Nanobody swaps against a YcfA-like protein

Target, a YcfA-like protein: MGAGFYDKVIEILLLYGCNFERQGKGSHEIWYSPITDRKFPVAVTIESRHTANGIFKQAGIDEKI

Starting nanobody, numbered sequentially along its chain: EVQLVESGGGVVQPGGSLRLSCAASGFTSNSINYYWYRQAAGIERELIASISVRGVTYYVDSVKGRFTISRDNSENTMYLQMNSLRAEDTGLYYCTALNIDDVSSFRRGSGAYWGQGTLVTVSS

Modelled complex:
């Protein structure tokens, strides 16, 4: 199933140097941010701007959509 | 068709230096993230360095301070300067690239383009 904000979220993550690490539980992916040196989950279905912006915050990215 | 060609590998003594190159062709934009992976015998490929479109770099701890990744967008080439080489750096080095303008082809795992690899041997 396509995810409303997913493609935009991963485009921004990749622009800032984050990388896909592995498939997580369910429909979540595990990503890594070199900005925070931390792994973080990304849902493949993202229906809300608040969820998308929360992912950016976890990645250390100062972007909002 | 996208192609990636690694070069610069060879045999070097411990403490030596090598500079790897990754020549890319067939991309239609400069929105490309570049990555270096290393594969030692019997082990899965590991990401060792990356450089994003915006120039954000990453290094795994075992190479940090010794290796430097860089890119020359005018030549569509990425480099890995490897200094203070150790025996454990021996392996097959692959470059890979991801076009972030077309994330629809990005799927879980690798969807990136890969080269053939260039062999680095560090031995006394």
């Amino acid at each position: 199933m396509g995810a409303g904000f997913y493609d935009k979220v991963i485009e921004i993550l990749l622009l800032y140097g984050c990388n896909f690490e592995r498939q997580g539980k369910g429909s979540h992916e595990i990503w890594y941010s070199p900005i925070t040196d931390r792994k973080f989950p990304v849902a493949v279905t993202i229906e809300s701007r608040h969820t998308a912006n929360g992912i950016f915050k976890q990645a250390g990215i100062d972007e909002k959509i | 068709e996208v192609q990636l060609v690694e070069s610069g590998g060879g045999v070097v003594q411990p403490g030596g230096s090598l500079r790897l190159s990754c020549a890319a062709s067939g991309f239609t934009s400069n929105s490309i993230n570049y990555y270096w992976y290393r594969q030692a015998a019997g082990i899965e490929r590991e990401l060792i360095a990356s450089i994003s479109v915006r120039g954000v770099t990453y290094y795994v701890d075992s190479v940090k301070g010794r290796f430097t990744i860089s890119r020359d967008n005018s030549e569509n080439t990425m480099y890995l300067q490897m200094n203070s080489l150790r025996a454990e750096d021996t392996g097959l080095y692959y470059c890979t690239a991801l076009n972030i303008d077309d994330v629809s082809s990005f799927r879980r795992g690798s969807g990136a383009y890969w080269g053939q690899g260039t062999l680095v041997t560090v031995s006394s």

All structures and outcomes here come from comparing computed predictions, and none is measured.

1. Q: Does swapping the binder's Ser52 to Thr and Ile100 to Asp compromise binding? A: Yes, predicted binding weakens, and the starting design remains the baseline. Ser52 in CDR2 hydrogen-bonds to the target's Leu15 backbone, and Ile100 in CDR3 rests on target Leu14 and Leu15. The candidate cannot be placed reliably, perhaps because a charge suits those leucines poorly.

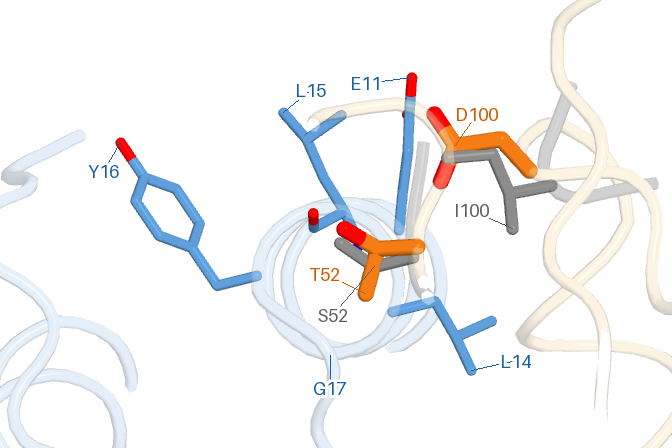
Ser52 to Thr and Ile100 to Asp, overlaid on the baseline pose near target Leu14 and Leu15, with old side chains gray, new ones orange and target residues blue. In every panel, a dashed line is a polar contact in that particular model; the text follows the consensus of the predictions, so the two can differ.

2. Q: What is the net effect of Tyr58 to Phe with Arg108 to Leu? A: A predicted loss in binding. Tyr58 in CDR2 lies against target Tyr32 and Pro34, while Arg108 in CDR3 has no steady partner. The candidate's placement is uncertain, and the contacts do not explain the loss.

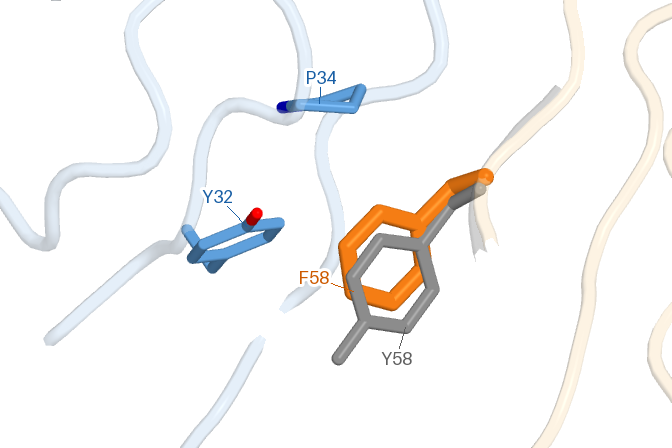
Tyr58 to Phe, overlaid on the baseline pose beside target Tyr32 and Pro34.

3. Q: Verdict on Arg54 to Lys and Tyr58 to Asn? A: Neutral in the prediction, so neither is kept. In CDR2, Lys54 still meets target Leu15 and Tyr16 but loses the hydrogen bond to the latter. Asn58 keeps target Pro34 and gives up Tyr32. Both lost contacts appear dispensable.

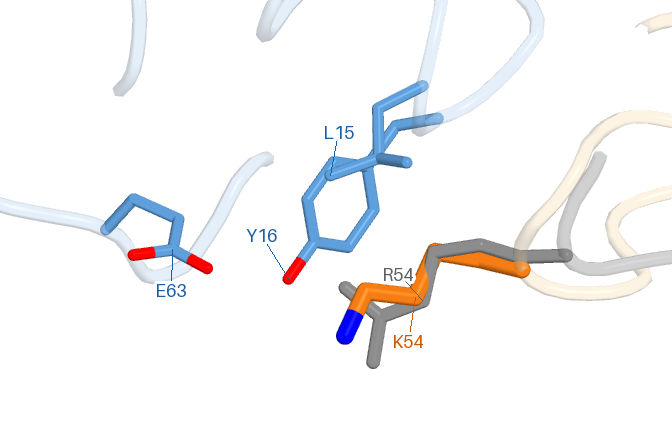
Arg54 to Lys, with target Leu15, Tyr16 and Glu63.

4. Q: Tighter or looser after Ser52 to Phe and Ile100 to Met? A: Looser, as modelled, and no dependable pose emerges. Ser52 sits close enough to bond with the target's Leu15 backbone, so a ring may not fit, though methionine could also disturb packing on the target's leucines.

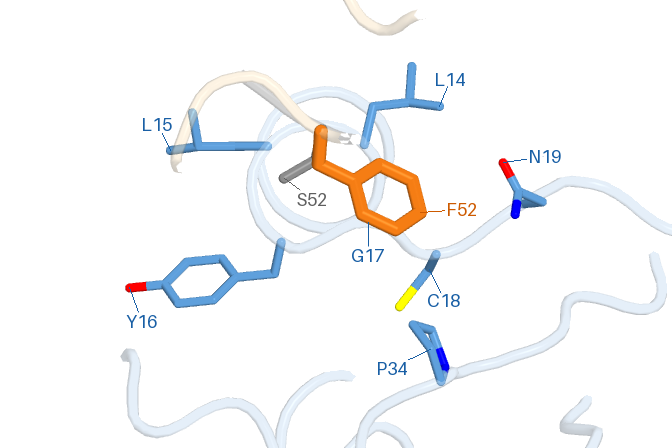
Ser52 to Phe, overlaid on the baseline pose near target Leu15, Tyr16 and Gly17.

5. Q: Are Ser50 to His and Asp101 to Arg worth making? A: Probably: a gain is predicted, and this becomes the baseline. In CDR3, Asp101 sits near the like-charged target Glu11, whereas Arg101 forms a salt bridge with it. Turning repulsion into attraction is the likelier cause, since His50 in CDR2 only grazes target Gly17 and Pro34.

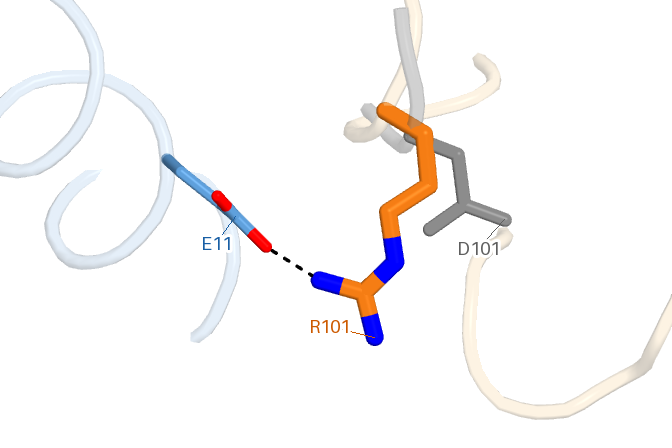
Asp101 to Arg, with target Glu11.

6. Q: Do Ser52 to Ala and Leu98 to Gln compromise binding? A: No, they strengthen it in the prediction, and both are kept. Ala52 loses the bond to target Leu15 but stays against Tyr16, while Gln98 in CDR3 lets go of target Leu14. The gain may be indirect: binder Arg108 picks up target Asn19, and binder Arg107 trades target Glu29 for Phe20.

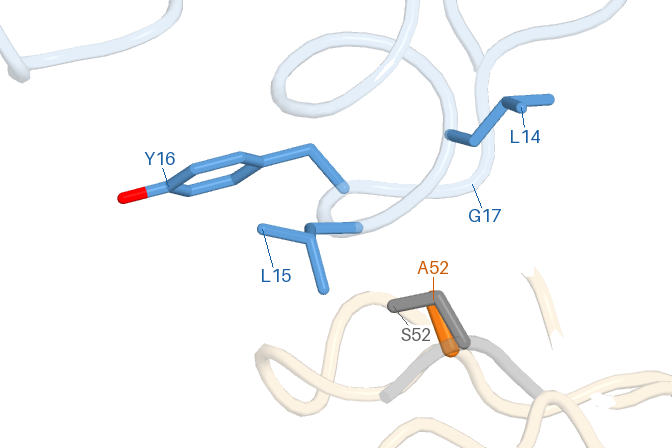
Ser52 to Ala, with target Leu15 and Tyr16.

7. Q: What is the net effect of Arg54 to Val with Val56 to Trp? A: A large predicted loss. Val54 lacks arginine's salt bridge to target Glu63 and its backbone bond to target Leu15. Trp56 keeps target Tyr16 and Ile35 but loses Pro34, and CDR3 contacts shift too. Either swap could be responsible.

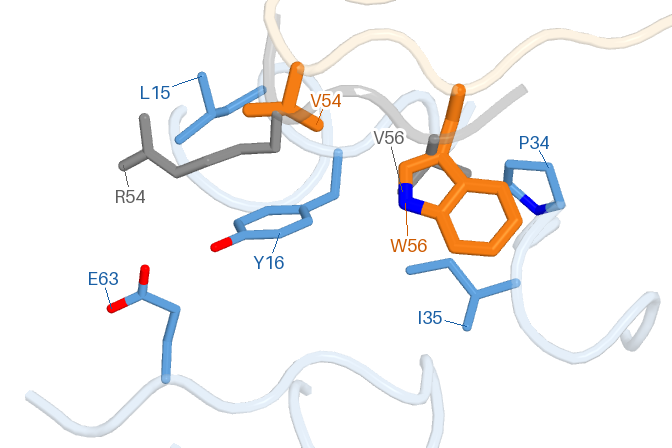
Arg54 to Val and Val56 to Trp, with target Tyr16, Pro34, Ile35 and Glu63.

8. Q: Verdict on Asn33 to Asp and Val53 to Leu? A: Strongly detrimental, as computed, with no reliable placement. Asn33 in CDR1 and Val53 in CDR2 hydrogen-bond to the target backbone at Leu14 and Leu15, respectively. So close an approach may tolerate neither charge nor added bulk.

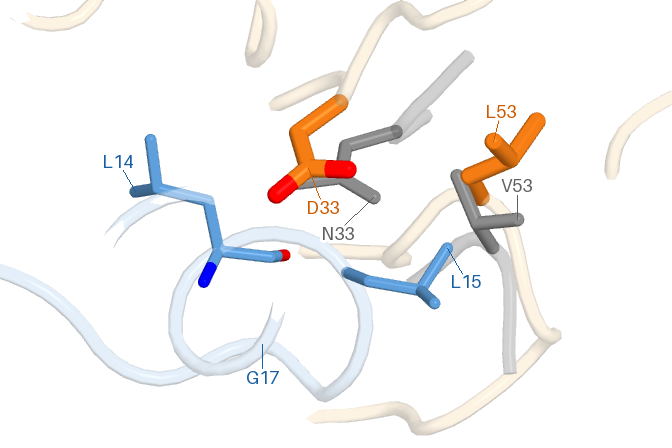
Asn33 to Asp and Val53 to Leu, with target Leu14, Leu15 and Gly17.

9. Q: Tighter or looser after Arg54 to Glu and Tyr58 to Met? A: Much looser, by prediction. Glu54 still touches target Leu15 but loses the backbone bond, along with target Tyr16 and Glu63, which it may now repel. Met58 loses target Tyr32, but so does the tolerated Asn58, which points toward the charge reversal.

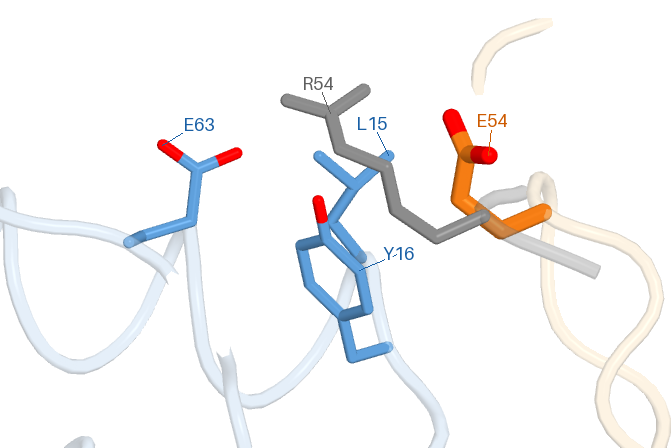
Arg54 to Glu, with target Leu15, Tyr16 and Glu63.

10. Q: Is it worth swapping His50 back to Ser and Ile100 to Val? A: Probably: predicted binding improves, and both enter the baseline. The smaller Val100 keeps target Leu14 and Leu15 and adds Glu11. Ser50 gives up target Gly17, suggesting that histidine is unnecessary.

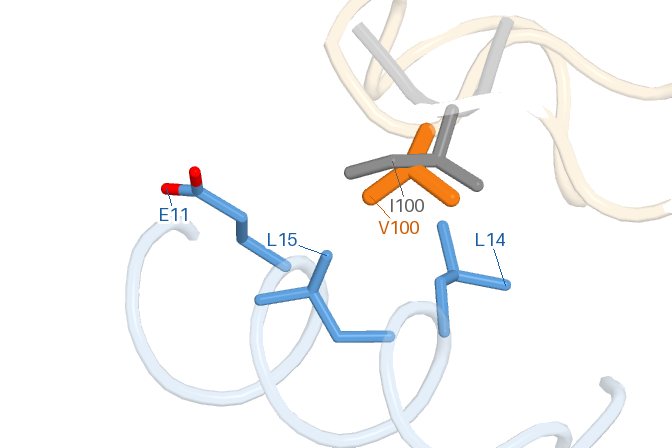
Ile100 to Val, with target Glu11, Leu14 and Leu15.

11. Q: Do Asn33 to Arg and Val53 to Ile compromise binding? A: Yes, predicted binding falls sharply. Arg33 keeps the bond to the target's Leu14 backbone and adds others at Gly17 and Cys18, while Ile53 stays on target Leu15. These contacts do not explain the fall, though crowding is possible.

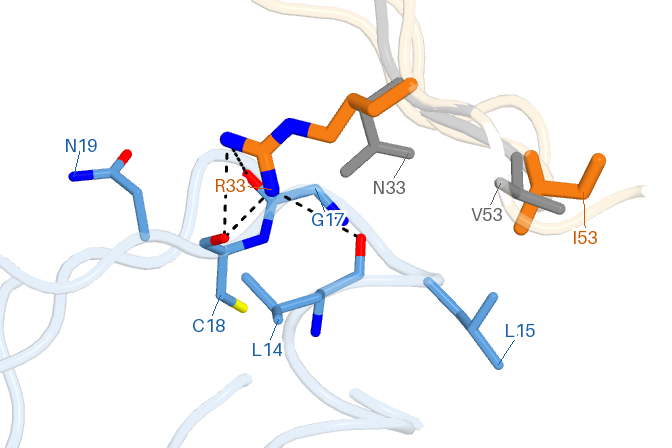
Asn33 to Arg and Val53 to Ile, with target Leu14, Leu15, Gly17 and Cys18.

12. Q: What is the net effect of Val53 to Leu with Phe106 to Arg? A: A computed loss in binding. Phe106 in CDR3 nestles among target Ile10, Leu14, Phe20, Glu29 and Trp31. Arg106 loses Leu14 but gains hydrogen bonds to target Tyr6 and Phe20 and a salt bridge to Glu29. Leu53 still meets target Leu15, but its bulk may be costly.

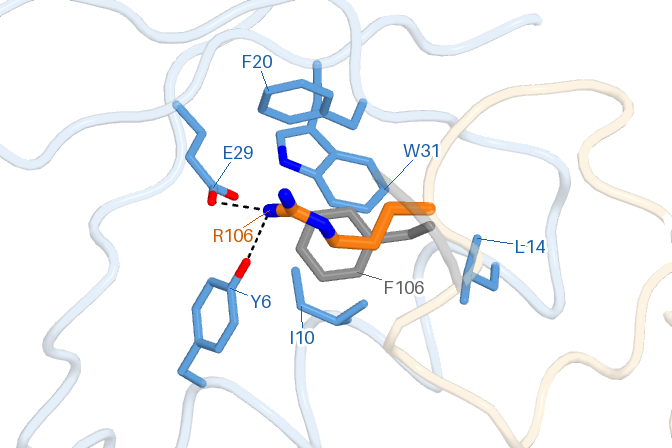
Phe106 to Arg, with target Tyr6, Leu14, Phe20 and Glu29.

13. Q: Verdict on Arg101 to Ser and Phe106 to Arg? A: Neutral as predicted, so the baseline stands. Ser101 gives up the salt bridge to target Glu11, while Arg106 repeats its polar contacts, possibly compensating. This casts suspicion on Leu53 in the previous candidate.

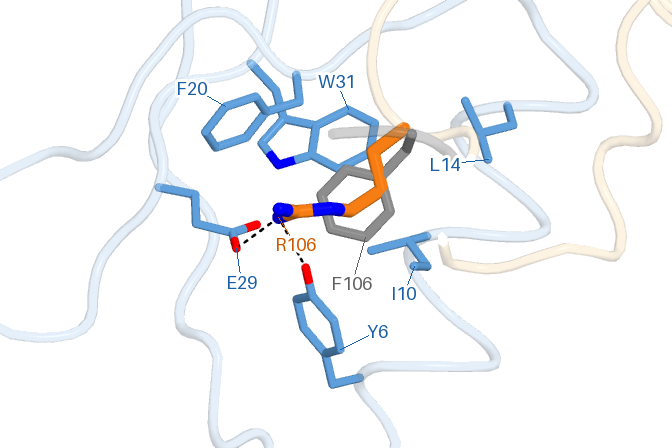
Phe106 to Arg, with target Tyr6, Phe20, Glu29 and Trp31.

14. Q: Tighter or looser after Tyr58 to Ser and Phe106 to Tyr? A: Neither, in the prediction, and the baseline stays. Tyr106 retains the ring's packing and adds hydrogen bonds to target Tyr6 and Glu29. Ser58 loses target Tyr32 and only brushes Pro34. The effects may cancel, or both may be small.

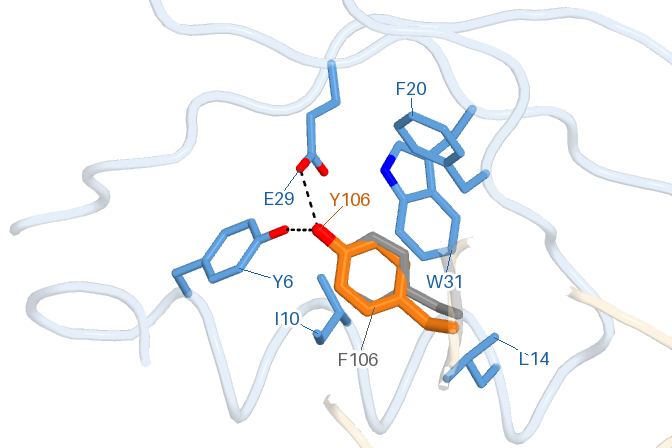
Phe106 to Tyr, with target Tyr6, Phe20, Glu29 and Trp31.

15. Q: Would Val103 to Leu and Ser110 to Pro be worthwhile? A: Probably: tighter binding is expected, and both carry forward. Position 103 shifts from target Ile10 to Asp7, and binder Arg107 gains a hydrogen bond to target Tyr6. Position 110 has no steady contact before or after, though proline might stiffen CDR3.

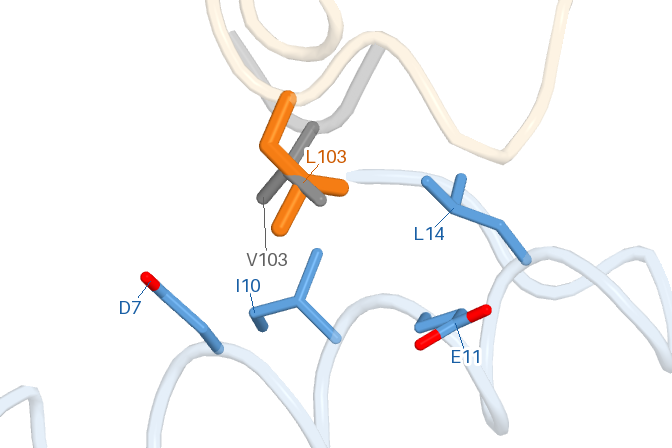
Val103 to Leu, with target Asp7 and Ile10.

16. Q: Do Thr57 to Leu and Val100 to Phe compromise binding? A: Yes, severely, according to the prediction. Position 57 in CDR2 still skims target Pro34, and Phe100 still lies on target Leu14 and Leu15. The unchanged contacts give no explanation, but the ring may be too large.

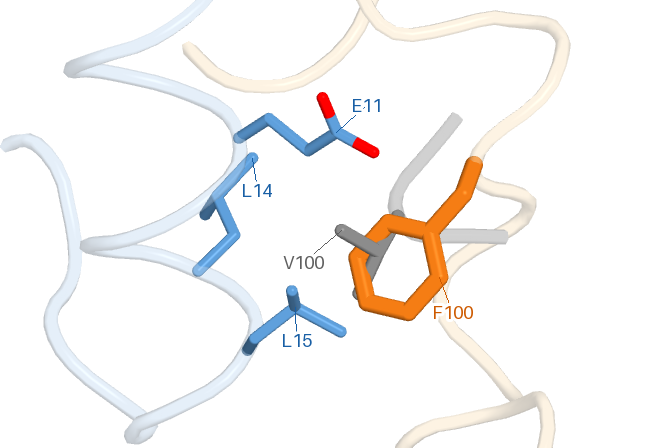
Val100 to Phe, with target Glu11, Leu14 and Leu15.

17. Q: What is the net effect of Arg54 to Lys and Tyr58 to Asn on the present baseline? A: No net change is predicted, so neither is adopted. Lys54 keeps its contacts with target Leu15 and Tyr16 but loses the Glu63 salt bridge, while Asn58 again loses target Tyr32. A long, positive side chain at 54 may matter more than the bridge itself.

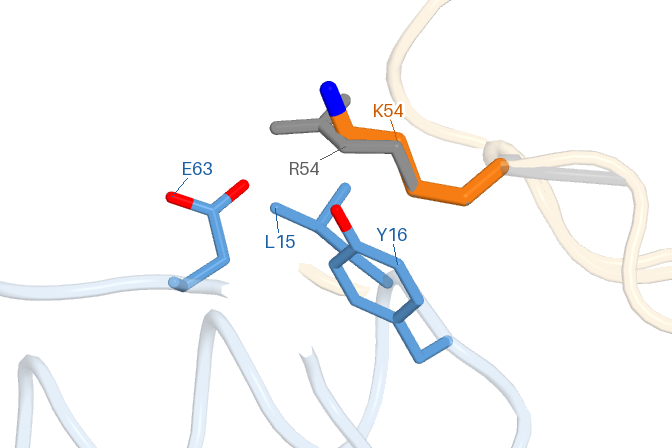
Arg54 to Lys, with target Leu15, Tyr16 and Glu63.

The best design overall is candidate 15: EVQLVESGGGVVQPGGSLRLSCAASGFTSNSINYYWYRQAAGIERELIASIAVRGVTYYVDSVKGRFTISRDNSENTMYLQMNSLRAEDTGLYYCTAQNVRDLSSFRRGPGAYWGQGTLVTVSS

It carries Ser52 to Ala, Leu98 to Gln, Ile100 to Val, Asp101 to Arg, Val103 to Leu and Ser110 to Pro. Its interface is modelled with confidence, and it is predicted to bind far better than the start.

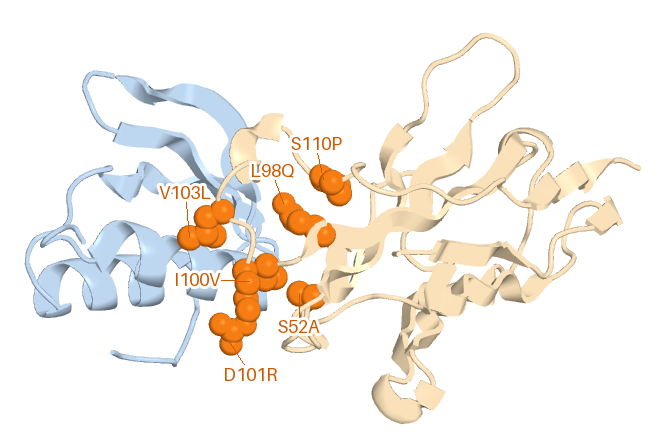
The final complex, with the target pale blue, the binder pale orange and side chains that differ from the start as orange spheres.

Because the swaps come in pairs, what this target wants at each position is an inference. The predictions favor a close fit around target Leu14, Leu15 and Tyr16, supplied by the binder's Asn33, a small Ala52 and compact valines at 53, 56 and 100. They favor a long, positive side chain at binder position 54, near target Glu63, and arginine over aspartate at 101, facing target Glu11.

Binder Phe106 covers the target's Phe20 and Trp31 patch, where tyrosine and perhaps arginine also serve. Beside it, binder Leu103 meets target Asp7, and binder Arg107 reaches target Tyr6 and Glu29. Binder position 58 seems to accept smaller polar residues. The predictions argue against acidic residues at binder positions 33, 54, 100 and 101, and against added bulk at 33, 52, 53, 56 and 100.